An arginine stood out from a helix at one edge of the binding site, beside a stretch of strands bearing threonines and valines and across from loops carrying further arginines. The site belonged to a molybdopterin oxidoreductase from Chloroflexota, possibly a single domain of it, and the binder was a miniprotein of 69 residues. All structures and outcomes described here were computed predictions, untested by experiment.

Target sequence: MAAEKKHFVCVVCPIGCEIDVVYDGSEIISMEGNKCEKSEEFVRQELIGPMRILTTTVRIQGSRLPVIPVRTDKSVPKRLFPRMMKQLRRIKLQAPVNMLDVVARDVLHTGANIIATRTMLRE

Starting binder: SYKRQILEILEAIKPPKEENGGEIDKDFMENFIDLVKERYPKEILDKLRKAAKESKTFKEFIEKFKELS

Predicted starting complex, target first:
């Protein structure tokens, strides 16, 4: 992956440093504007949090297939995917379910909903 | 058949364009297998696990699963 640039406002201390970073993946190549040693840790945490759409499945009963495909309706931190999937394992939908039906709202306080990506008819 | 049902599910999982060809996640596979394990025999589930281990992308995973079965 080629090196990228990103601007941060550090929230670790009350100063609120504005930090410019050149990085490759989660590795910091250079950093300017930081005023305390904890700002590097703050930046590293931000860099390991790529945002992605979660695509997965949820249990459904009353249909020909045992699961229905779902996705988040917006990008969420990828680091949350295991926790999101674990929470969704508690859900068992009842057919029929229409495409775009909201299956779960505001998962893990991300503001993202889980929506069905296929219609599943009652068997 | 069981293979046809599983492929129907997997092919219906169409990620948005930013995830088209995206990297397969081991947590996704363990979650998927756990959700369907009582519906399908262990032999098919083991083939799913093998395909997932040998693949880097979701598209490769589907193609590999077709080959193993």
């Amino acid at each position: 992956m080629a090196a990228e640039k990103k601007h941060f406002v550090c929230v670790v201390c009350p100063i609120g440093c504005e930090i410019d970073v050149v990085y490759d993946g989660s590795e910091i190549i250079s950093m300017e504007g930081n005023k305390c040693e904890k700002s590097e840790e703050f930046v590293r945490q931000e860099l390991i949090g790529p945002m992605r759409i979660l695509t997965t499945t949820v249990r459904i009963q009353g249909s020909r297939l045992p699961v229905i495909p779902v996705r988040t309706d917006k990008s969420v931190p990828k680091r949350l995917f295991p926790r999101m999937m674990k929470q969704l394992r508690r859900i068992k939908l009842q057919a029929p379910v229409n495409m775009l039906d909201v299956v779960a709202r505001d998962v893990l306080h991300t503001g993202a909903n889980i929506i069905a990506t296929r219609t599943m008819l009652r068997e | 058949s069981y293979k046809r049902q599983i492929l129907e599910i997997l092919e219906a999982i169409k990620p948005p364009k930013e995830e088209n060809g995206g990297e397969i996640d081991k947590d996704f596979m363990e979650n998927f297998i756990d959700l369907v394990k009582e519906r399908y025999p262990k032999e098919i589930l083991d083939k799913l696990r093998k395909a997932a281990k040998e693949s880097k992308t979701f598209k490769e995973f589907i193609e590999k699963f077709k080959e193993l079965s």

That arginine, the target's R89, began with a hydrogen bond to the binder's N31 and a salt bridge to its D34, both on helix 2. Along the same helix, D27, F28 and L35 rested on the target's P82, T56 and T57, respectively. Binder helix 1 laid Q5, E8 and I9 against the target's L65, with E8 also pairing with target R64 and R118. Each round mutated the best design so far, called the parent.

Round 1 introduced K17M on helix 1, and the modelled interface improved. The lysine had made no lasting contact, whereas the methionine lay against the target's T55, plausibly because a flexible, nonpolar chain suits the methyl group of threonine. The binder's P16 also reached T55, its N20 hydrogen-bonded to the backbone of target I53, and its I13 shifted from target T57 to P69. K17M was carried forward.

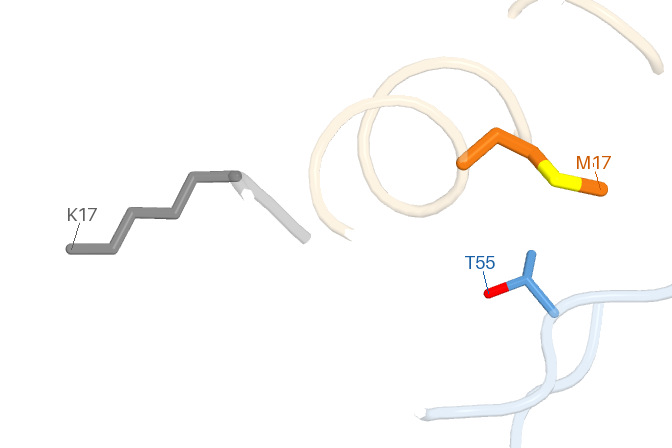
K17M is shown beside target T55, with the old side chain in gray, the new one in orange and the target in blue. Only one of the repeated predictions is pictured each time, with dashes for its possible hydrogen bonds; some don't hold up in repeat predictions, and the text doesn't count them.

Round 2 paired D27A with F28Y on helix 2, and the modelled interface deteriorated sharply. Alanine gave up the aspartate's contact with target P82 and only grazed M85. Tyrosine kept target T56 and added T55, while the binder's M17 lost T55 and its N20 lost the bond to target I53. The tyrosine may have displaced the methionine, although either mutation could have caused the decline. Both were dropped.

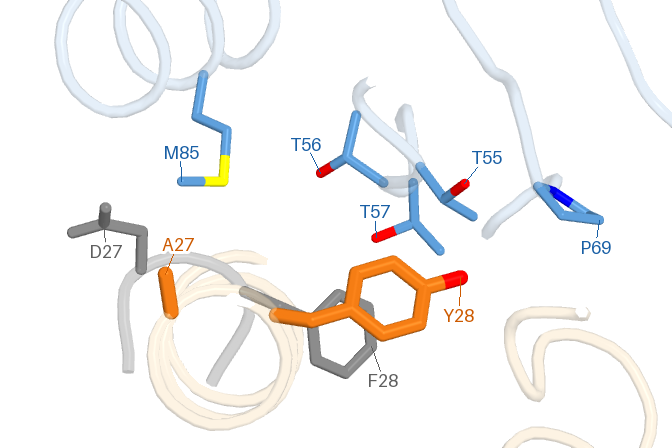
D27A and F28Y are shown with target T55, T56, T57, P69 and M85.

With K14R and L35E in round 3, the modelled interface improved. Position 14 had no stable contact before or after. On helix 2, glutamate preserved the leucine's packing against target T57, R59 and V67 and added a hydrogen bond to T57. A carbon stem ending in an acid seems well suited to this partly polar, positively charged patch, though L35E was never tested alone. The binder's F28 gained target M85, and its E8 let go of target R118. Both mutations entered the parent.

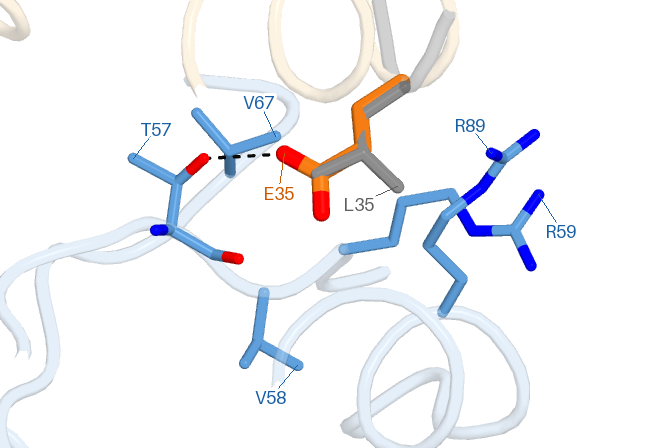
L35E is shown among target T57, V58, R59, V67 and R89.

E38D, in round 4, left the modelled interface essentially unchanged. Neither acid at this helix 2 position held on to the target, so shortening it probably mattered little. A salt bridge appeared between binder D34 and target R59 without evident benefit, and the parent kept E38.

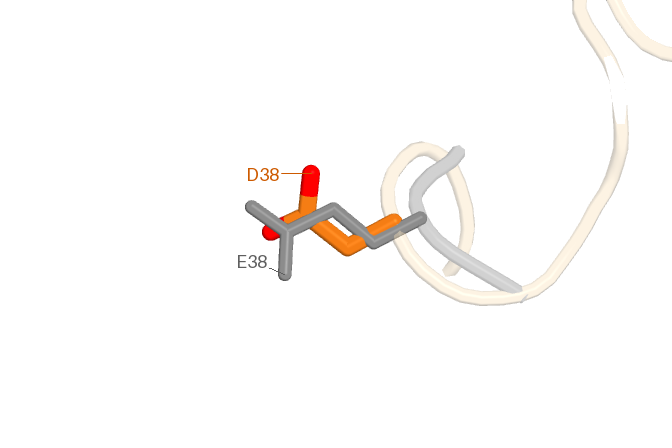
E38D is shown with no target residue near enough to draw.

The modelled interface deteriorated in round 5, which combined F28H and N31H. H28 left target T56 to touch L54 and F81 and bond to the T55 backbone, while H31 added hydrogen bonds to target T56, R89 and the T57 backbone. However, the binder's M17 came off T55, and its N20 and R39 lost their bonds to the target backbone. The new polar contacts may not have repaid those losses and the cost of shedding water. Neither histidine was kept.

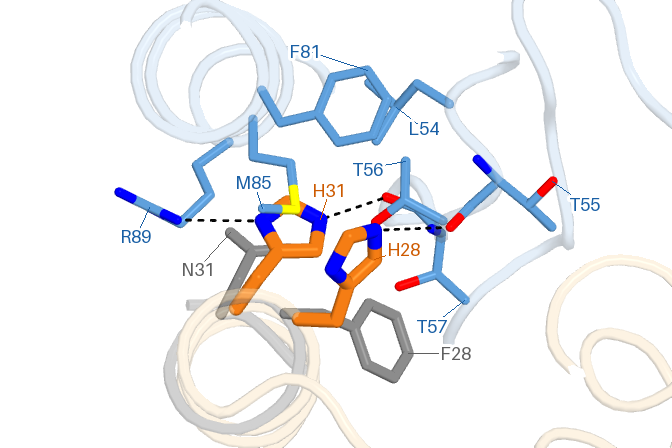
F28H and N31H are shown with target L54, T55, T56, T57, F81, M85 and R89.

Round 6 made Y40F in the loop after helix 2, and the modelled interface deteriorated. Both rings sat against the target's P66, and the contacts offered no explanation. Since only a hydroxyl had been removed, that group appeared to be useful, and Y40 stayed.

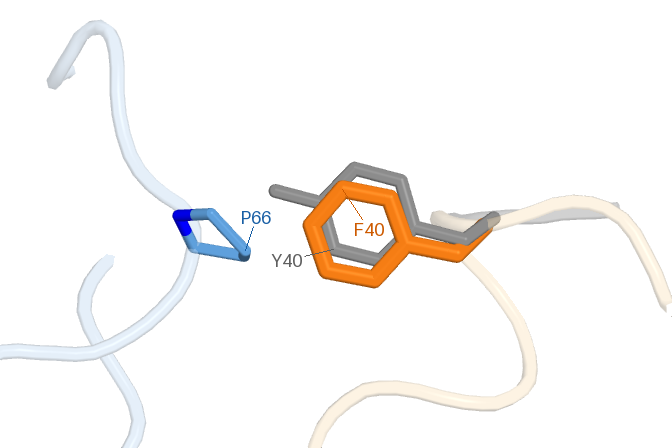
Y40F is shown next to target P66.

Q5E and I13L came together in round 7 and improved the modelled interface. Position 5 stayed on target L65, now with a negative charge that may have suited the neighbouring R64. Further along helix 1, leucine kept target P69 and exchanged T55 for T57, perhaps because its different branching fitted the strand better. The binder's F28 lost target M85, and its R39 lost a bond to the R64 backbone. Credit could not be divided, and both mutations were carried forward.

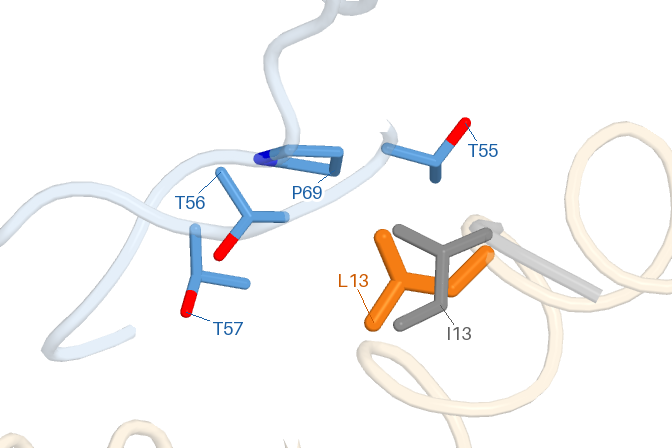
I13L is shown with target T55, T56, T57 and P69.

After E8D in round 8, the modelled interface was about the same. Aspartate retained the salt bridge to target R64 and the contact with L65, and added a bridge to R118. Either acid apparently served between these arginines, and the extra bridge brought no clear advantage. The parent retained E8.

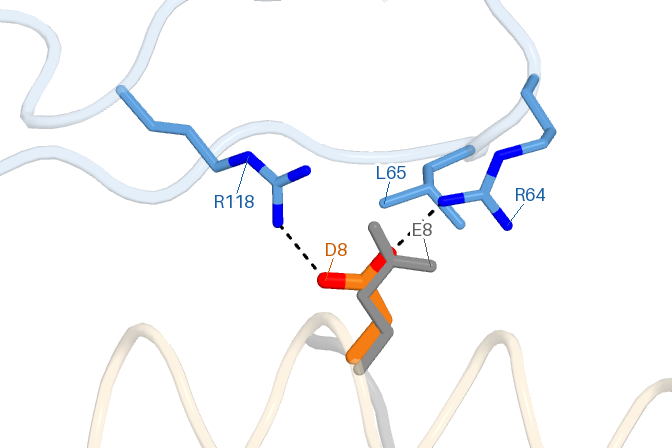
E8D is shown with target R64, L65 and R118.

Round 9 tried F28L with E35D, and the modelled interface deteriorated. Leucine still touched target T56. Aspartate stayed on target R59 and formed a salt bridge with R89, but lost V67 and all contact with T57, including the hydrogen bond. It was probably too short to span the strands as glutamate had, although losing the ring at position 28 may also have hurt. The pair was discarded.

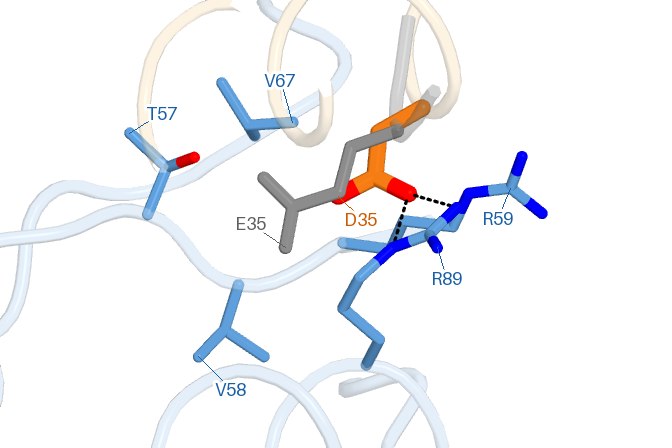
E35D is shown with target T57, V58, R59, V67 and R89.

E5K and R39Y, in round 10, made the modelled interface deteriorate. Position 5 remained against target L65 and position 39 against P66, so the contacts did not account for the result. Turning an acid into a base near the target's R64 was one possible cause. The parent stood.

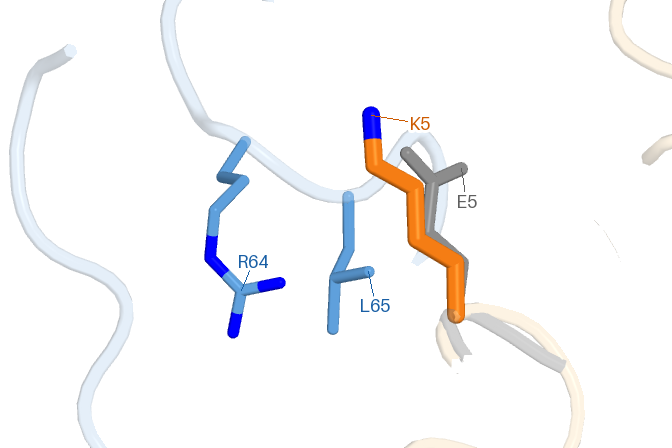
E5K is shown beside target R64 and L65.

In round 11, E8W and N31F brought a large deterioration of the modelled interface. Tryptophan spread over target L65, R118 and M120 and made a backbone hydrogen bond with R118, but surrendered the R64 salt bridge, which binder E5 took up. Phenylalanine kept target R89 and lost M85. The hydrogen bond from binder E35 to target T57 also vanished, suggesting that the added bulk disturbed how the helices sat. Neither mutation was retained.

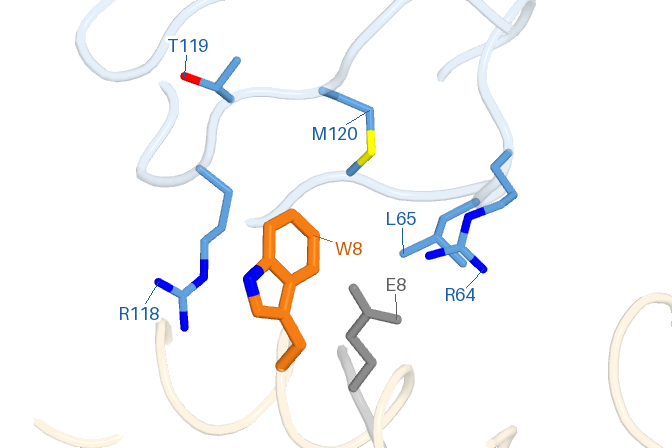
E8W is shown with target R64, L65, R118, T119 and M120.

Round 12 combined E8W with F32M, and the modelled interface deteriorated severely. Tryptophan again traded the bridge to target R64 for contact with R118 and M120. Methionine settled on target T57, which the phenylalanine had only brushed, while binder D27 left target P82. The repeated decline cast suspicion on E8W without isolating it, and the parent was unchanged.

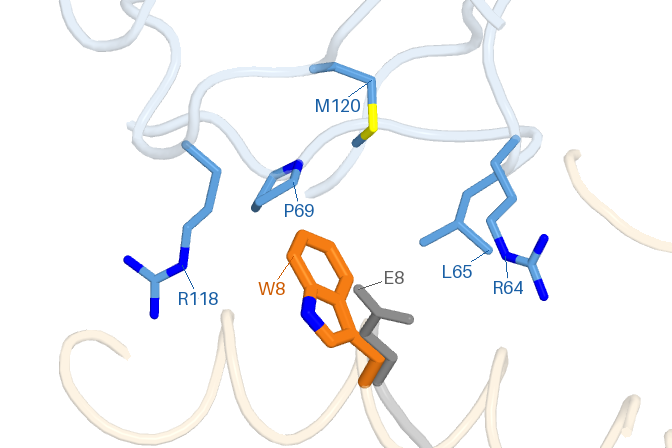
E8W is shown amid target R64, L65, P69, R118 and M120.

A steep deterioration of the modelled interface followed E8R and N31L in round 13. Arginine found no stable partner, forfeiting target R64 and L65, as might be expected of a positive side chain near positive loops. Leucine touched target R89 but no longer M85, and binder E35 lost its packing against target T57. Either mutation could have contributed, and both were set aside.

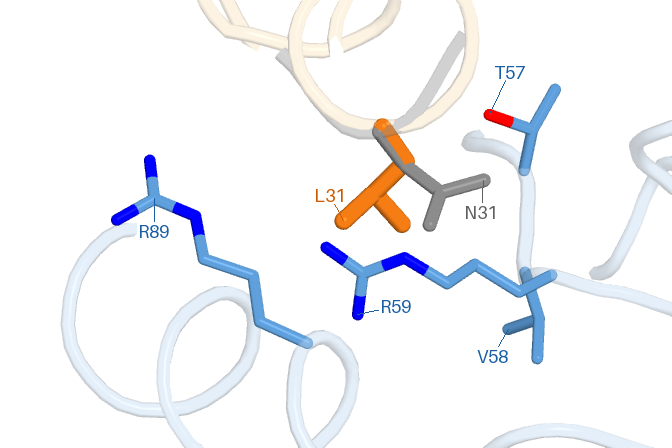
N31L is shown with target T57, V58, R59 and R89.

Round 14 made the single mutation A12F on helix 1, and the modelled interface deteriorated. Alanine had touched only target R118, whereas the ring also reached L65, I68, P69 and M120. Yet the binder's E5, I9 and P16 came away from target L65, V67 and T55, respectively. The larger residue seemingly levered its helix out of place, gaining contacts at its neighbours' expense. A12 remained.

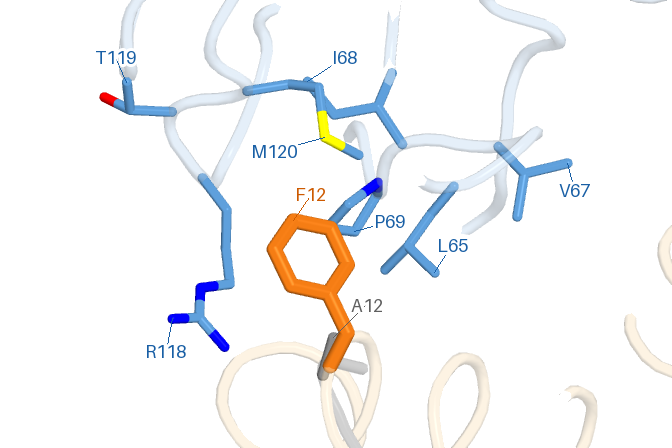
A12F is shown with target L65, V67, I68, P69, R118 and M120.

When round 15 introduced N31D and R39H, the modelled interface deteriorated. Aspartate held target M85 and R89 and gained a salt bridge to the latter, while histidine stayed on target P66. The contacts gave no clear reason, though placing a charge against methionine may have cost more than the bridge returned. Neither mutation went forward.

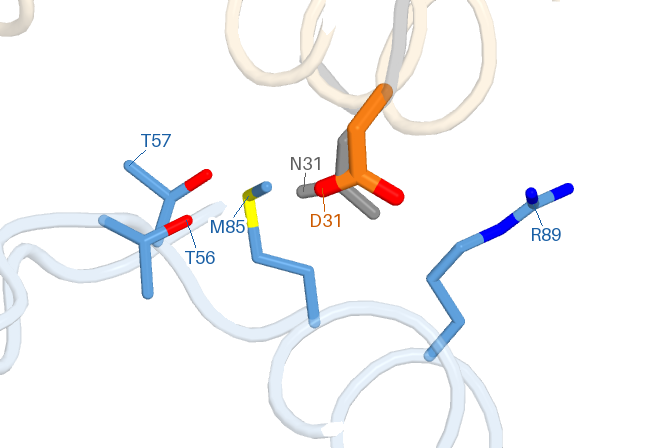
N31D is shown with target T56, T57, M85 and R89.

Round 16 joined D34Y to R39H, and the modelled interface held roughly level. Tyrosine leaned on target R89, which the aspartate had scarcely reached in the parent, while binder N31 lost that contact. Histidine again lay on target P66. This hinted that N31D had been the costlier mutation in round 15, unless D34Y was compensating for R39H here. The parent was kept.

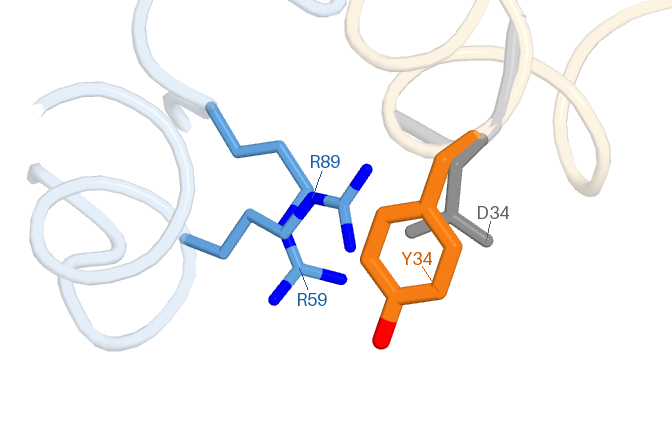
D34Y is shown beside target R59 and R89.

With E8R and M17F in round 17, the modelled interface deteriorated. Arginine stayed on target L65 but put a positive charge close to R64, presumably replacing attraction with repulsion. Phenylalanine touched target T55 as methionine had, although the nearby binder N20 lost its bond to the backbone of target I53. Their effects could not be separated, and both mutations were dropped.

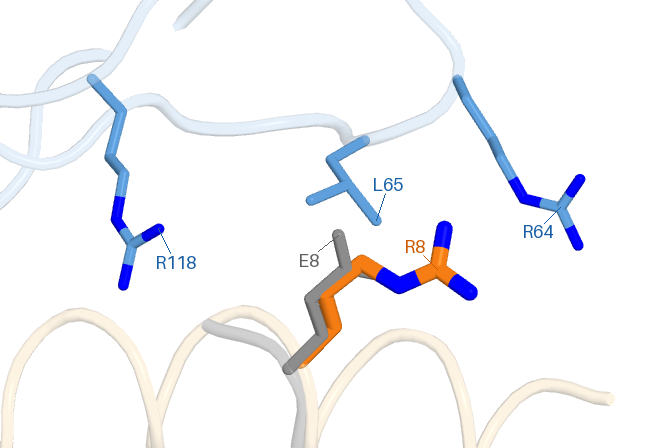
E8R is shown with target R64, L65 and R118.

Round 18 tested E35T with R39F, and the modelled interface deteriorated greatly. Threonine lost the hydrogen bond to target T57 and merely skimmed T57, R59, V67 and R89, while phenylalanine preserved the contact with P66. As with aspartate, insufficient reach at position 35 was a likely but unproven cause. The pair was not adopted.

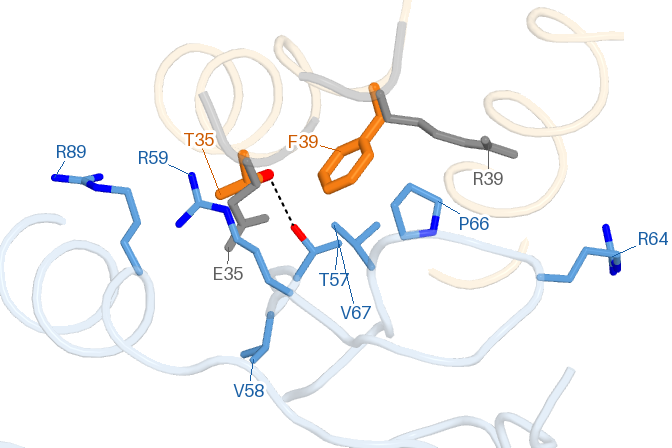
E35T and R39F are shown with target T57, R59, R64, P66, V67 and R89.

The best design overall was the parent from round 7, carrying Q5E, I13L, K14R, K17M and L35E. Its modelled interface was greatly improved over the start and was predicted with confidence.

Final binder: SYKREILEILEALRPPMEENGGEIDKDFMENFIDEVKERYPKEILDKLRKAAKESKTFKEFIEKFKELS

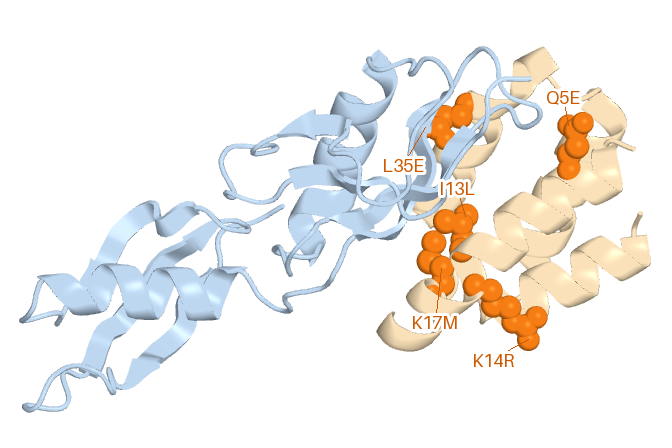
The whole final complex is shown with the target in pale blue, the binder in pale orange and the side chains that differ from the start as orange spheres.

Against this target, the predictions favored moderately sized nonpolar side chains over the strands and acids near R59 and R64. On binder helix 1, that meant I9 on target V67, leucine at 13 on T57 and P69, and P16 and methionine at 17 on T55, with N20 bonding to the I53 backbone. The methionine was the only gain traced to a single mutation. Binder position 8 did best as either acid facing target R64, position 12 as a small alanine, and position 5 plausibly as glutamate.

On helix 2, the predictions favored glutamate at 35, long enough to lie across target R59 and V67 while bonding to T57. They also supported keeping the binder's D27 on target P82, F28 on T56, N31 against M85 and R89, and the loop tyrosine at 40 on P66. They disfavored phenylalanine at 12 or 40 and, on the weaker evidence of paired mutations, arginine or tryptophan at 8, shorter residues at 35, and the replacements tried at 28 and 31. Extra bulk or an added salt bridge was no guarantee of better predicted binding, especially when established contacts were lost in exchange.